# Designing a minibinder for Parkin coregulated gene protein

The target is Parkin coregulated gene protein, isoform X7.

Target sequence: MFQDGRRLRTEGFTVKATMKNSVVEIEKLDYHHYLPLFFDGLCETVHPYEFFARQGVHDMLEHGGSKIQPVIPQLIIPIKNALNTRNRQVICTTLKVLQHLVMSGDMVGEALVPYYRQILPILNIFKNMNINSGDGIDYSQQKRENIGDLIQETLEVFERYGGEDAFINIKYMVPTYESCMIN

Starting binder: ESFKELLLALLAKLANEPKFKAALKAFLRLLAKFSKNFKERFKKFLDAVKEFADDDAKEIIEKLRDAVDDFDDEEADEAKEIAEEVLEELD

Folding the sequences together gives this model.
Amino acid sequence: MFQDGRRLRTEGFTVKATMKNSVVEIEKLDYHHYLPLFFDGLCETVHPYEFFARQGVHDMLEHGGSKIQPVIPQLIIPIKNALNTRNRQVICTTLKVLQHLVMSGDMVGEALVPYYRQILPILNIFKNMNINSGDGIDYSQQKRENIGDLIQETLEVFERYGGEDAFINIKYMVPTYESCMIN
Amino acid sequence: ESFKELLLALLAKLANEPKFKAALKAFLRLLAKFSKNFKERFKKFLDAVKEFADDDAKEIIEKLRDAVDDFDDEEADEAKEIAEEVLEELD
Repeated sequence: MFQDGRRLRTEGFTVKATMKNSVVEIEKLDYHHYLPLFFDGLCETVHPYEFFARQGVHDMLEHGGSKIQPVIPQLIIPIKNALNTRNRQVICTTLKVLQHLVMSGDMVGEALVPYYRQILPILNIFKNMNINSGDGIDYSQQKRENIGDLIQETLEVFERYGGEDAFINIKYMVPTYESCMIN
Repeated sequence: ESFKELLLALLAKLANEPKFKAALKAFLRLLAKFSKNFKERFKKFLDAVKEFADDDAKEIIEKLRDAVDDFDDEEADEAKEIAEEVLEELD
């Protein structure tokens, strides 16, 4: 019998419905269910779906701790889909989410390294287009959200949090990337 | 017109779209699980859904927003429990 919210709803569902090992799996399943769901929403451009996706992702990343790293494999397709929209706002939002992701928990950045080949190649298109201006002044530098600058910033965060293999794997996928690890 | 009744009424009005319903339920559940900043996060949630709510839903949202502004920590904790209970009642 439900009360006016003074009880935990269905403790059996989150705690009792599972044995001791199952409780761990249910908590793991919660992140395995919800984090990819919100990541799927990163390609949304229609309010309020865009707001729910962005806010939900950042909230889960802020509070997830050790629950985040195991979910990484399930986030790759949502991330690819968002980057492949080729929509500047979606890409910029996704890049900011990726920075938060690799900073959100221990070993998360390292867990992402094997997937760089699926998510980084598209960034070359936008980085290379910024190089083509040729006059040394880029129109997008007048905006604080220059996509080329955001890409560089994101790759620097990946290198910082991705462990010893990060740089070479970034460089392989984004040949124009210059390391930030100069003391 | 308790906090629970207002929340149930709002969710019923906003859950007409299947994709939106799933996202809304998922987001509200995350709100209910986070122990910090519930009031601020819930108000941000209300502000977001208000932008596409009809006049009846906007009125409910304003009542919920006003109620949450006055919550102390115990009332905020109870509201989180109520939100979880409401989610179970809304399939």

All structures and binding outcomes here come from computation, not from laboratory measurement.

## Helix 2 and its neighbors

What does A26P + E85I do? Binder Ala26 grazes target Tyr34, Leu37 and Phe38; Glu85 has no steady partner.

Prediction: Binding is weaker than for the starting design, with no reliable pose. Proline may disrupt helix 2, though either mutation could be responsible.

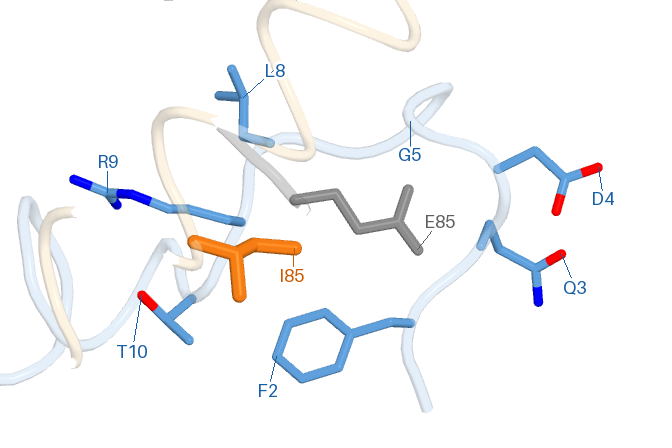
E85I near target Leu8, Arg9 and Thr10, with the old side chain gray, the new orange and target residues blue. Dashes in these pictures mark polar contacts in a single prediction; the text counts only contacts that most of the models share.

How does F20H + F34K + E84D fare? Binder Phe20 rests on target Pro48, Tyr49 and Phe52, and loop residue Phe34 on target Asp59 and His63. Glu84 makes no lasting contact.

Prediction: Affinity is lower and the binder's placement uncertain. Making two hydrophobic contact residues polar is a plausible cause.

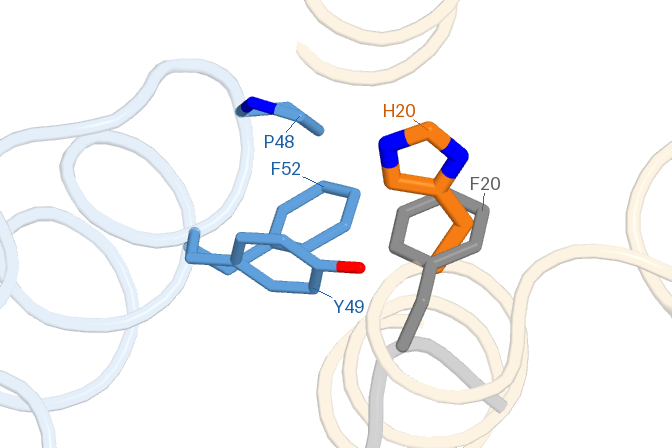
F20H beside target Pro48, Tyr49 and Phe52.

What about F20I + A26I, at those same aromatic and grazing positions?

Prediction: The pair destabilizes the complex, leaving no dependable pose. Branched isoleucine may replace a flat ring poorly, or crowd position 26.

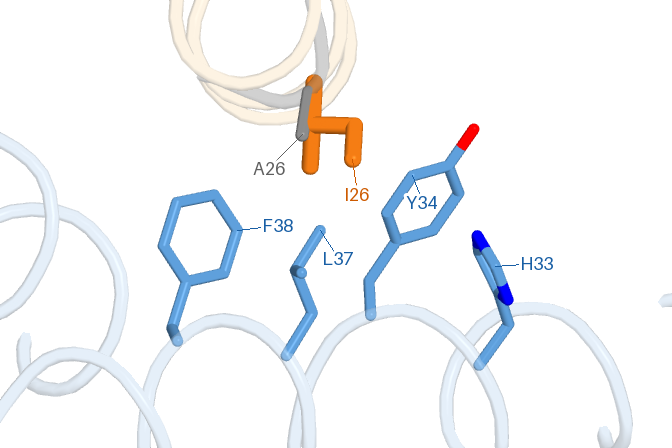
A26I beside target Tyr34, Leu37 and Phe38.

What follows from F20L + L30P + E88D? Besides Phe20, this replaces binder Leu30, which lies against target Phe38, Gly56 and Met60, and Glu88, which has no steady contact.

Prediction: Binding is reduced, again without a trustworthy pose. A proline inside helix 2 is one suspect, the lost ring another.

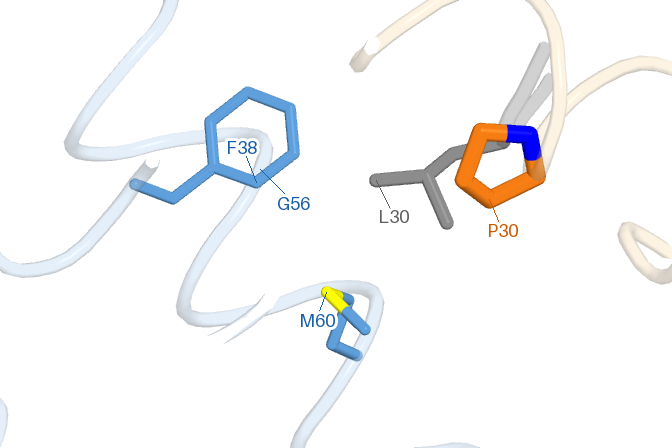
L30P beside target Phe38, Gly56 and Met60.

Does E17I matter? Binder Glu17, in the loop before helix 2, only brushes target Tyr49.

Prediction: The mutation is harmful, and no convincing pose emerges. So faint a contact does not explain this.

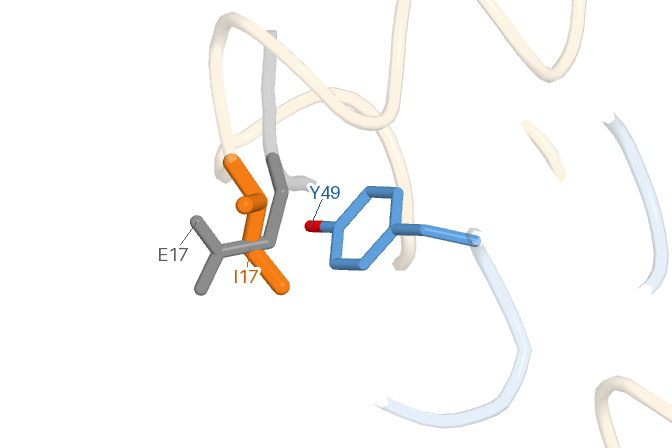
E17I near target Tyr49.

## The hydrophobic patch and its edges

How does A23I + F27Y + L30V compare? Binder Ala23 touches target Phe52; Phe27 meets target Phe38, Phe51, Phe52, Gln55 and Gly56; Leu30 sits one turn along.

Prediction: The variant binds more tightly and becomes the running best. In a shifted pose, Ile23 keeps Phe52, Tyr27 keeps every partner but Phe51, and Val30 trades Gly56 for Asp59. Binder Ala48 loses its backbone hydrogen bond to target His47. The resized side chains may fit this patch better, but their contributions cannot be separated.

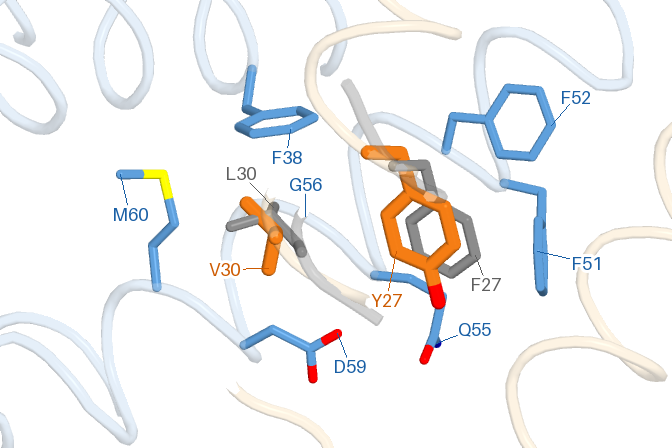
F27Y and L30V with target Phe38, Phe52, Asp59 and Met60.

What does A22E + F34Q + R41F bring? Binder Ala22 skims target Leu37, Phe34 leans on target His63, and Arg41 in helix 3 forms a salt bridge with target Asp59.

Prediction: Affinity is lower than for the running best. The pose moves: Glu22 contacts Leu37, Gln34 hydrogen-bonds to Asp59, Phe41 hardly reaches the target, and Ala48 regains its hydrogen bond. These gains may not repay the lost salt bridge and ring contact.

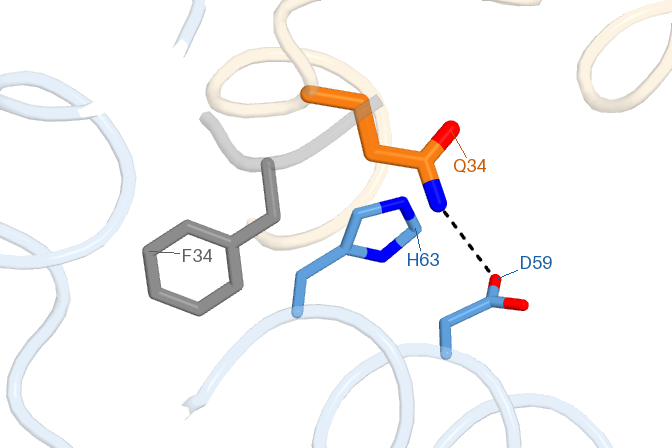
F34Q near target Asp59 and His63.

Is R29F helpful or harmful? Binder Arg29 lies along target Tyr34 and hydrogen-bonds to it.

Prediction: It is harmful. The binder shifts, and Phe29 meets target Leu29 instead. A long, flexible side chain may suit Tyr34 better than a rigid ring.

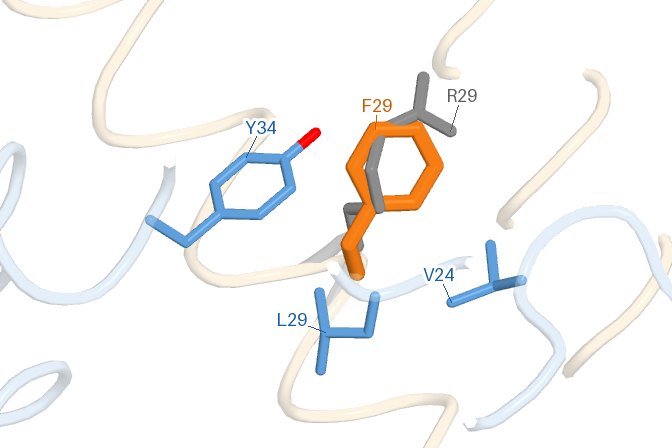
R29F near target Val24, Leu29 and Tyr34.

What happens with Y27N? Binder Tyr27 covers target Phe38, Phe52, Gln55 and Gly56.

Prediction: Binding is essentially unchanged, and Tyr27 stays. After a shift in pose, Asn27 touches Phe52 and hydrogen-bonds to its backbone, perhaps offsetting the lost packing.

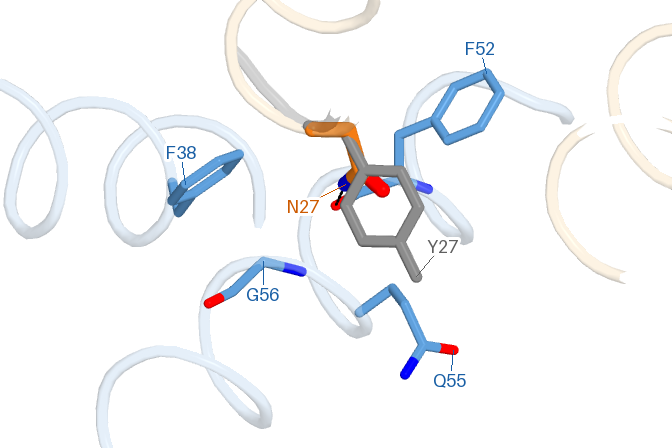
Y27N with target Phe38, Phe52, Gln55 and Gly56.

How does L24K + R29K fare? Binder Leu24 presses on target Phe52, while Arg29 holds target Tyr34.

Prediction: The variant binds more weakly. Lys29 preserves both the packing and the hydrogen bond, and Lys24 reaches target Tyr49 and Phe52, but the pose changes and binder Ala48 leaves target Phe51. Placing a charge against the aromatic patch may be the cost.

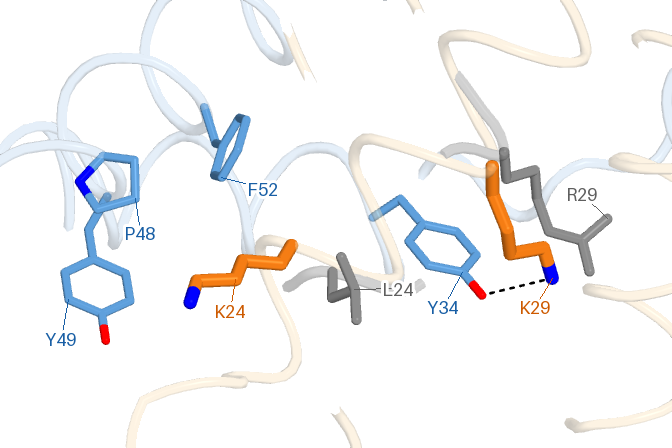
R29K and L24K with target Tyr34, Tyr49 and Phe52.

## Around target Tyr49

What does F20Y + A48V do? Binder Phe20 contacts target Pro48, Tyr49 and Phe52; Ala48 in helix 3 contacts target Phe51.

Prediction: Binding is improved, making this the running best. Tyr20 lies on target Val46 and Tyr49, while Val48 spans Pro48, Phe51 and Phe52. Arg29 loses its hydrogen bond. Valine may fill the surface that the ring vacates, though neither mutation is tested alone.

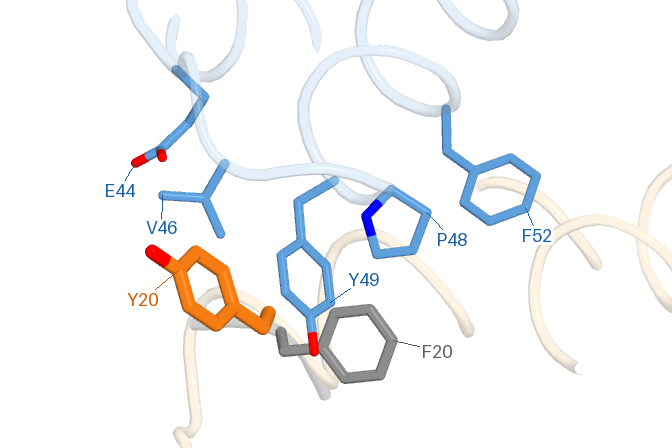
F20Y with target Val46, Pro48, Tyr49 and Phe52.

What is the effect of K19G? Binder Lys19, early in helix 2, forms a salt bridge with target Glu44.

Prediction: It destabilizes the complex. Gly19 has no steady contact, binder Val30 leaves target Asp59, and binder Glu84 nears the like-charged target Glu25. Tyr27 and Arg29 gain hydrogen bonds, apparently too little to replace the charge pair.

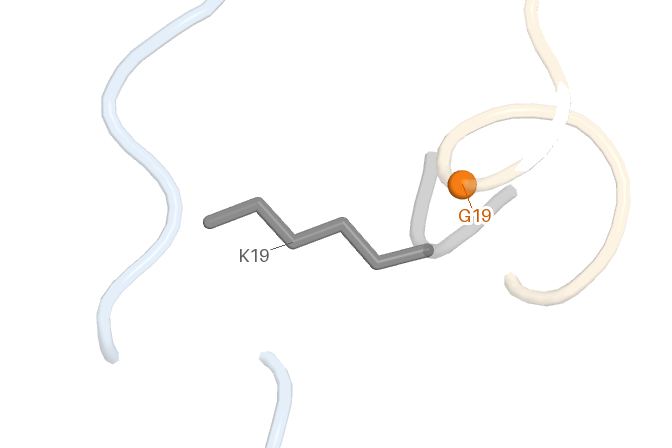
K19G in the binder.

And A15Q? Binder Ala15, in a loop, touches target Tyr49.

Prediction: The mutation is harmless but brings no clear gain, so Ala15 remains. Gln15 loses the contact and Arg29 regains its hydrogen bond, suggesting that this small contact is dispensable.

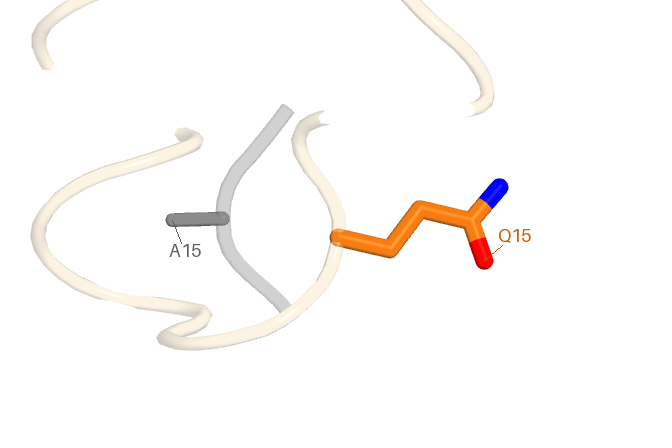
A15Q in the binder.

## The end of helix 2 and nearby contacts

How does Y20F + F34N + R41E compare? Binder Tyr20 touches target Val46 and Tyr49, Phe34 touches target Tyr31 and His63, and Arg41 pairs with target Asp59.

Prediction: Affinity is lower. In an altered pose, Phe20 recovers its original partners, but Asn34 and Glu41 make no lasting contacts. Replacing a positive charge with a negative one near Asp59 probably contributes.

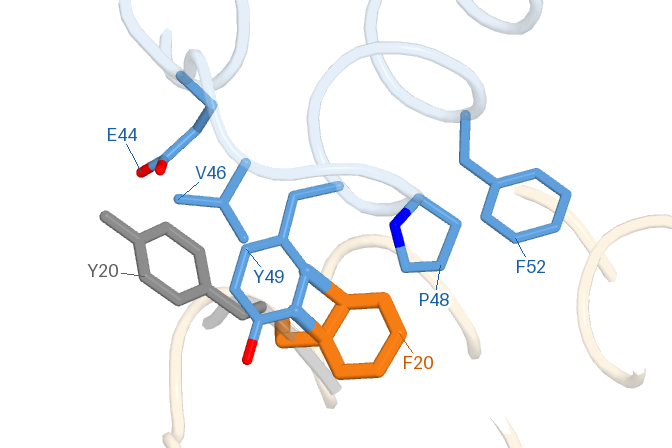
Y20F with target Val46, Pro48, Tyr49 and Phe52.

What does K33G do? Binder Lys33, at the end of helix 2, now only grazes target Glu27.

Prediction: The variant binds far more tightly and becomes the running best. Gly33 forms a backbone-to-backbone hydrogen bond with target Ile26, and the pose shifts. In helix 1, binder Phe3 gains target Phe13, while Leu14 touches target Pro48 and hydrogen-bonds through its backbone to Tyr49. Binder Phe34 leaves target Tyr31, and Val49 leaves target Phe52. Removing the side chain probably lets the backbones approach.

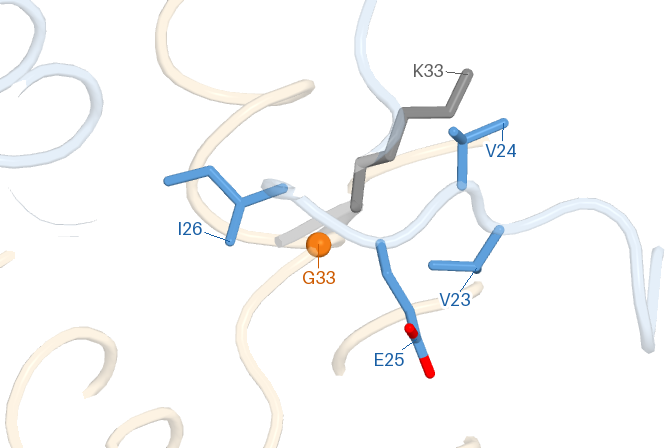
K33G beside target Val23, Val24, Glu25 and Ile26.

## What this target wants

The best design overall carries F20Y + A23I + F27Y + L30V + K33G + A48V and is predicted to bind far more tightly than the start.

Final binder: ESFKELLLALLAKLANEPKYKAILKAYLRVLAGFSKNFKERFKKFLDVVKEFADDDAKEIIEKLRDAVDDFDDEEADEAKEIAEEVLEELD

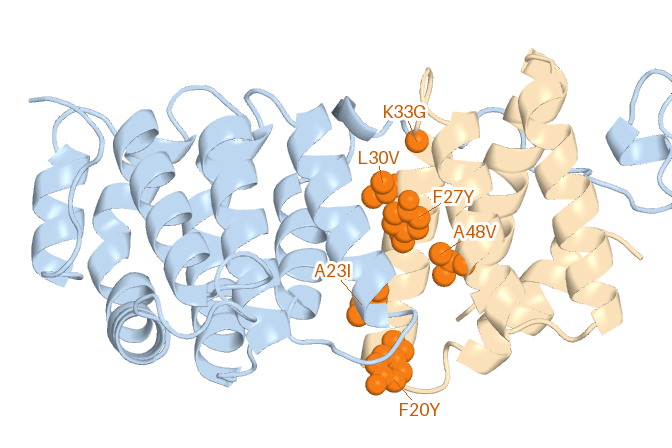
The final complex, with the target pale blue, the binder pale orange and mutated side chains as orange spheres.

The predictions favor hydrophobic binder side chains at 23, 24, 30, 45 and 48, covering target Phe38, Phe51, Phe52 and Met60. They favor rings at 20 and 34, though evidence there comes from combined mutations. Position 27 accepts tyrosine or asparagine.

At the edges, they favor binder Lys19 opposite target Glu44, Arg41 opposite target Asp59 and Glu62, and Arg29 along target Tyr34. Glycine at 33, against the backbone of target Ile26, brings the largest predicted gain. The final model also lays binder Phe3 and helix 5 against the target's N-terminal stretch, where those contacts remain untested.

The predictions argue against losing either salt bridge, isoleucine at 17 and phenylalanine at 29. Less certainly, they disfavor proline within helix 2 and lysine at 24.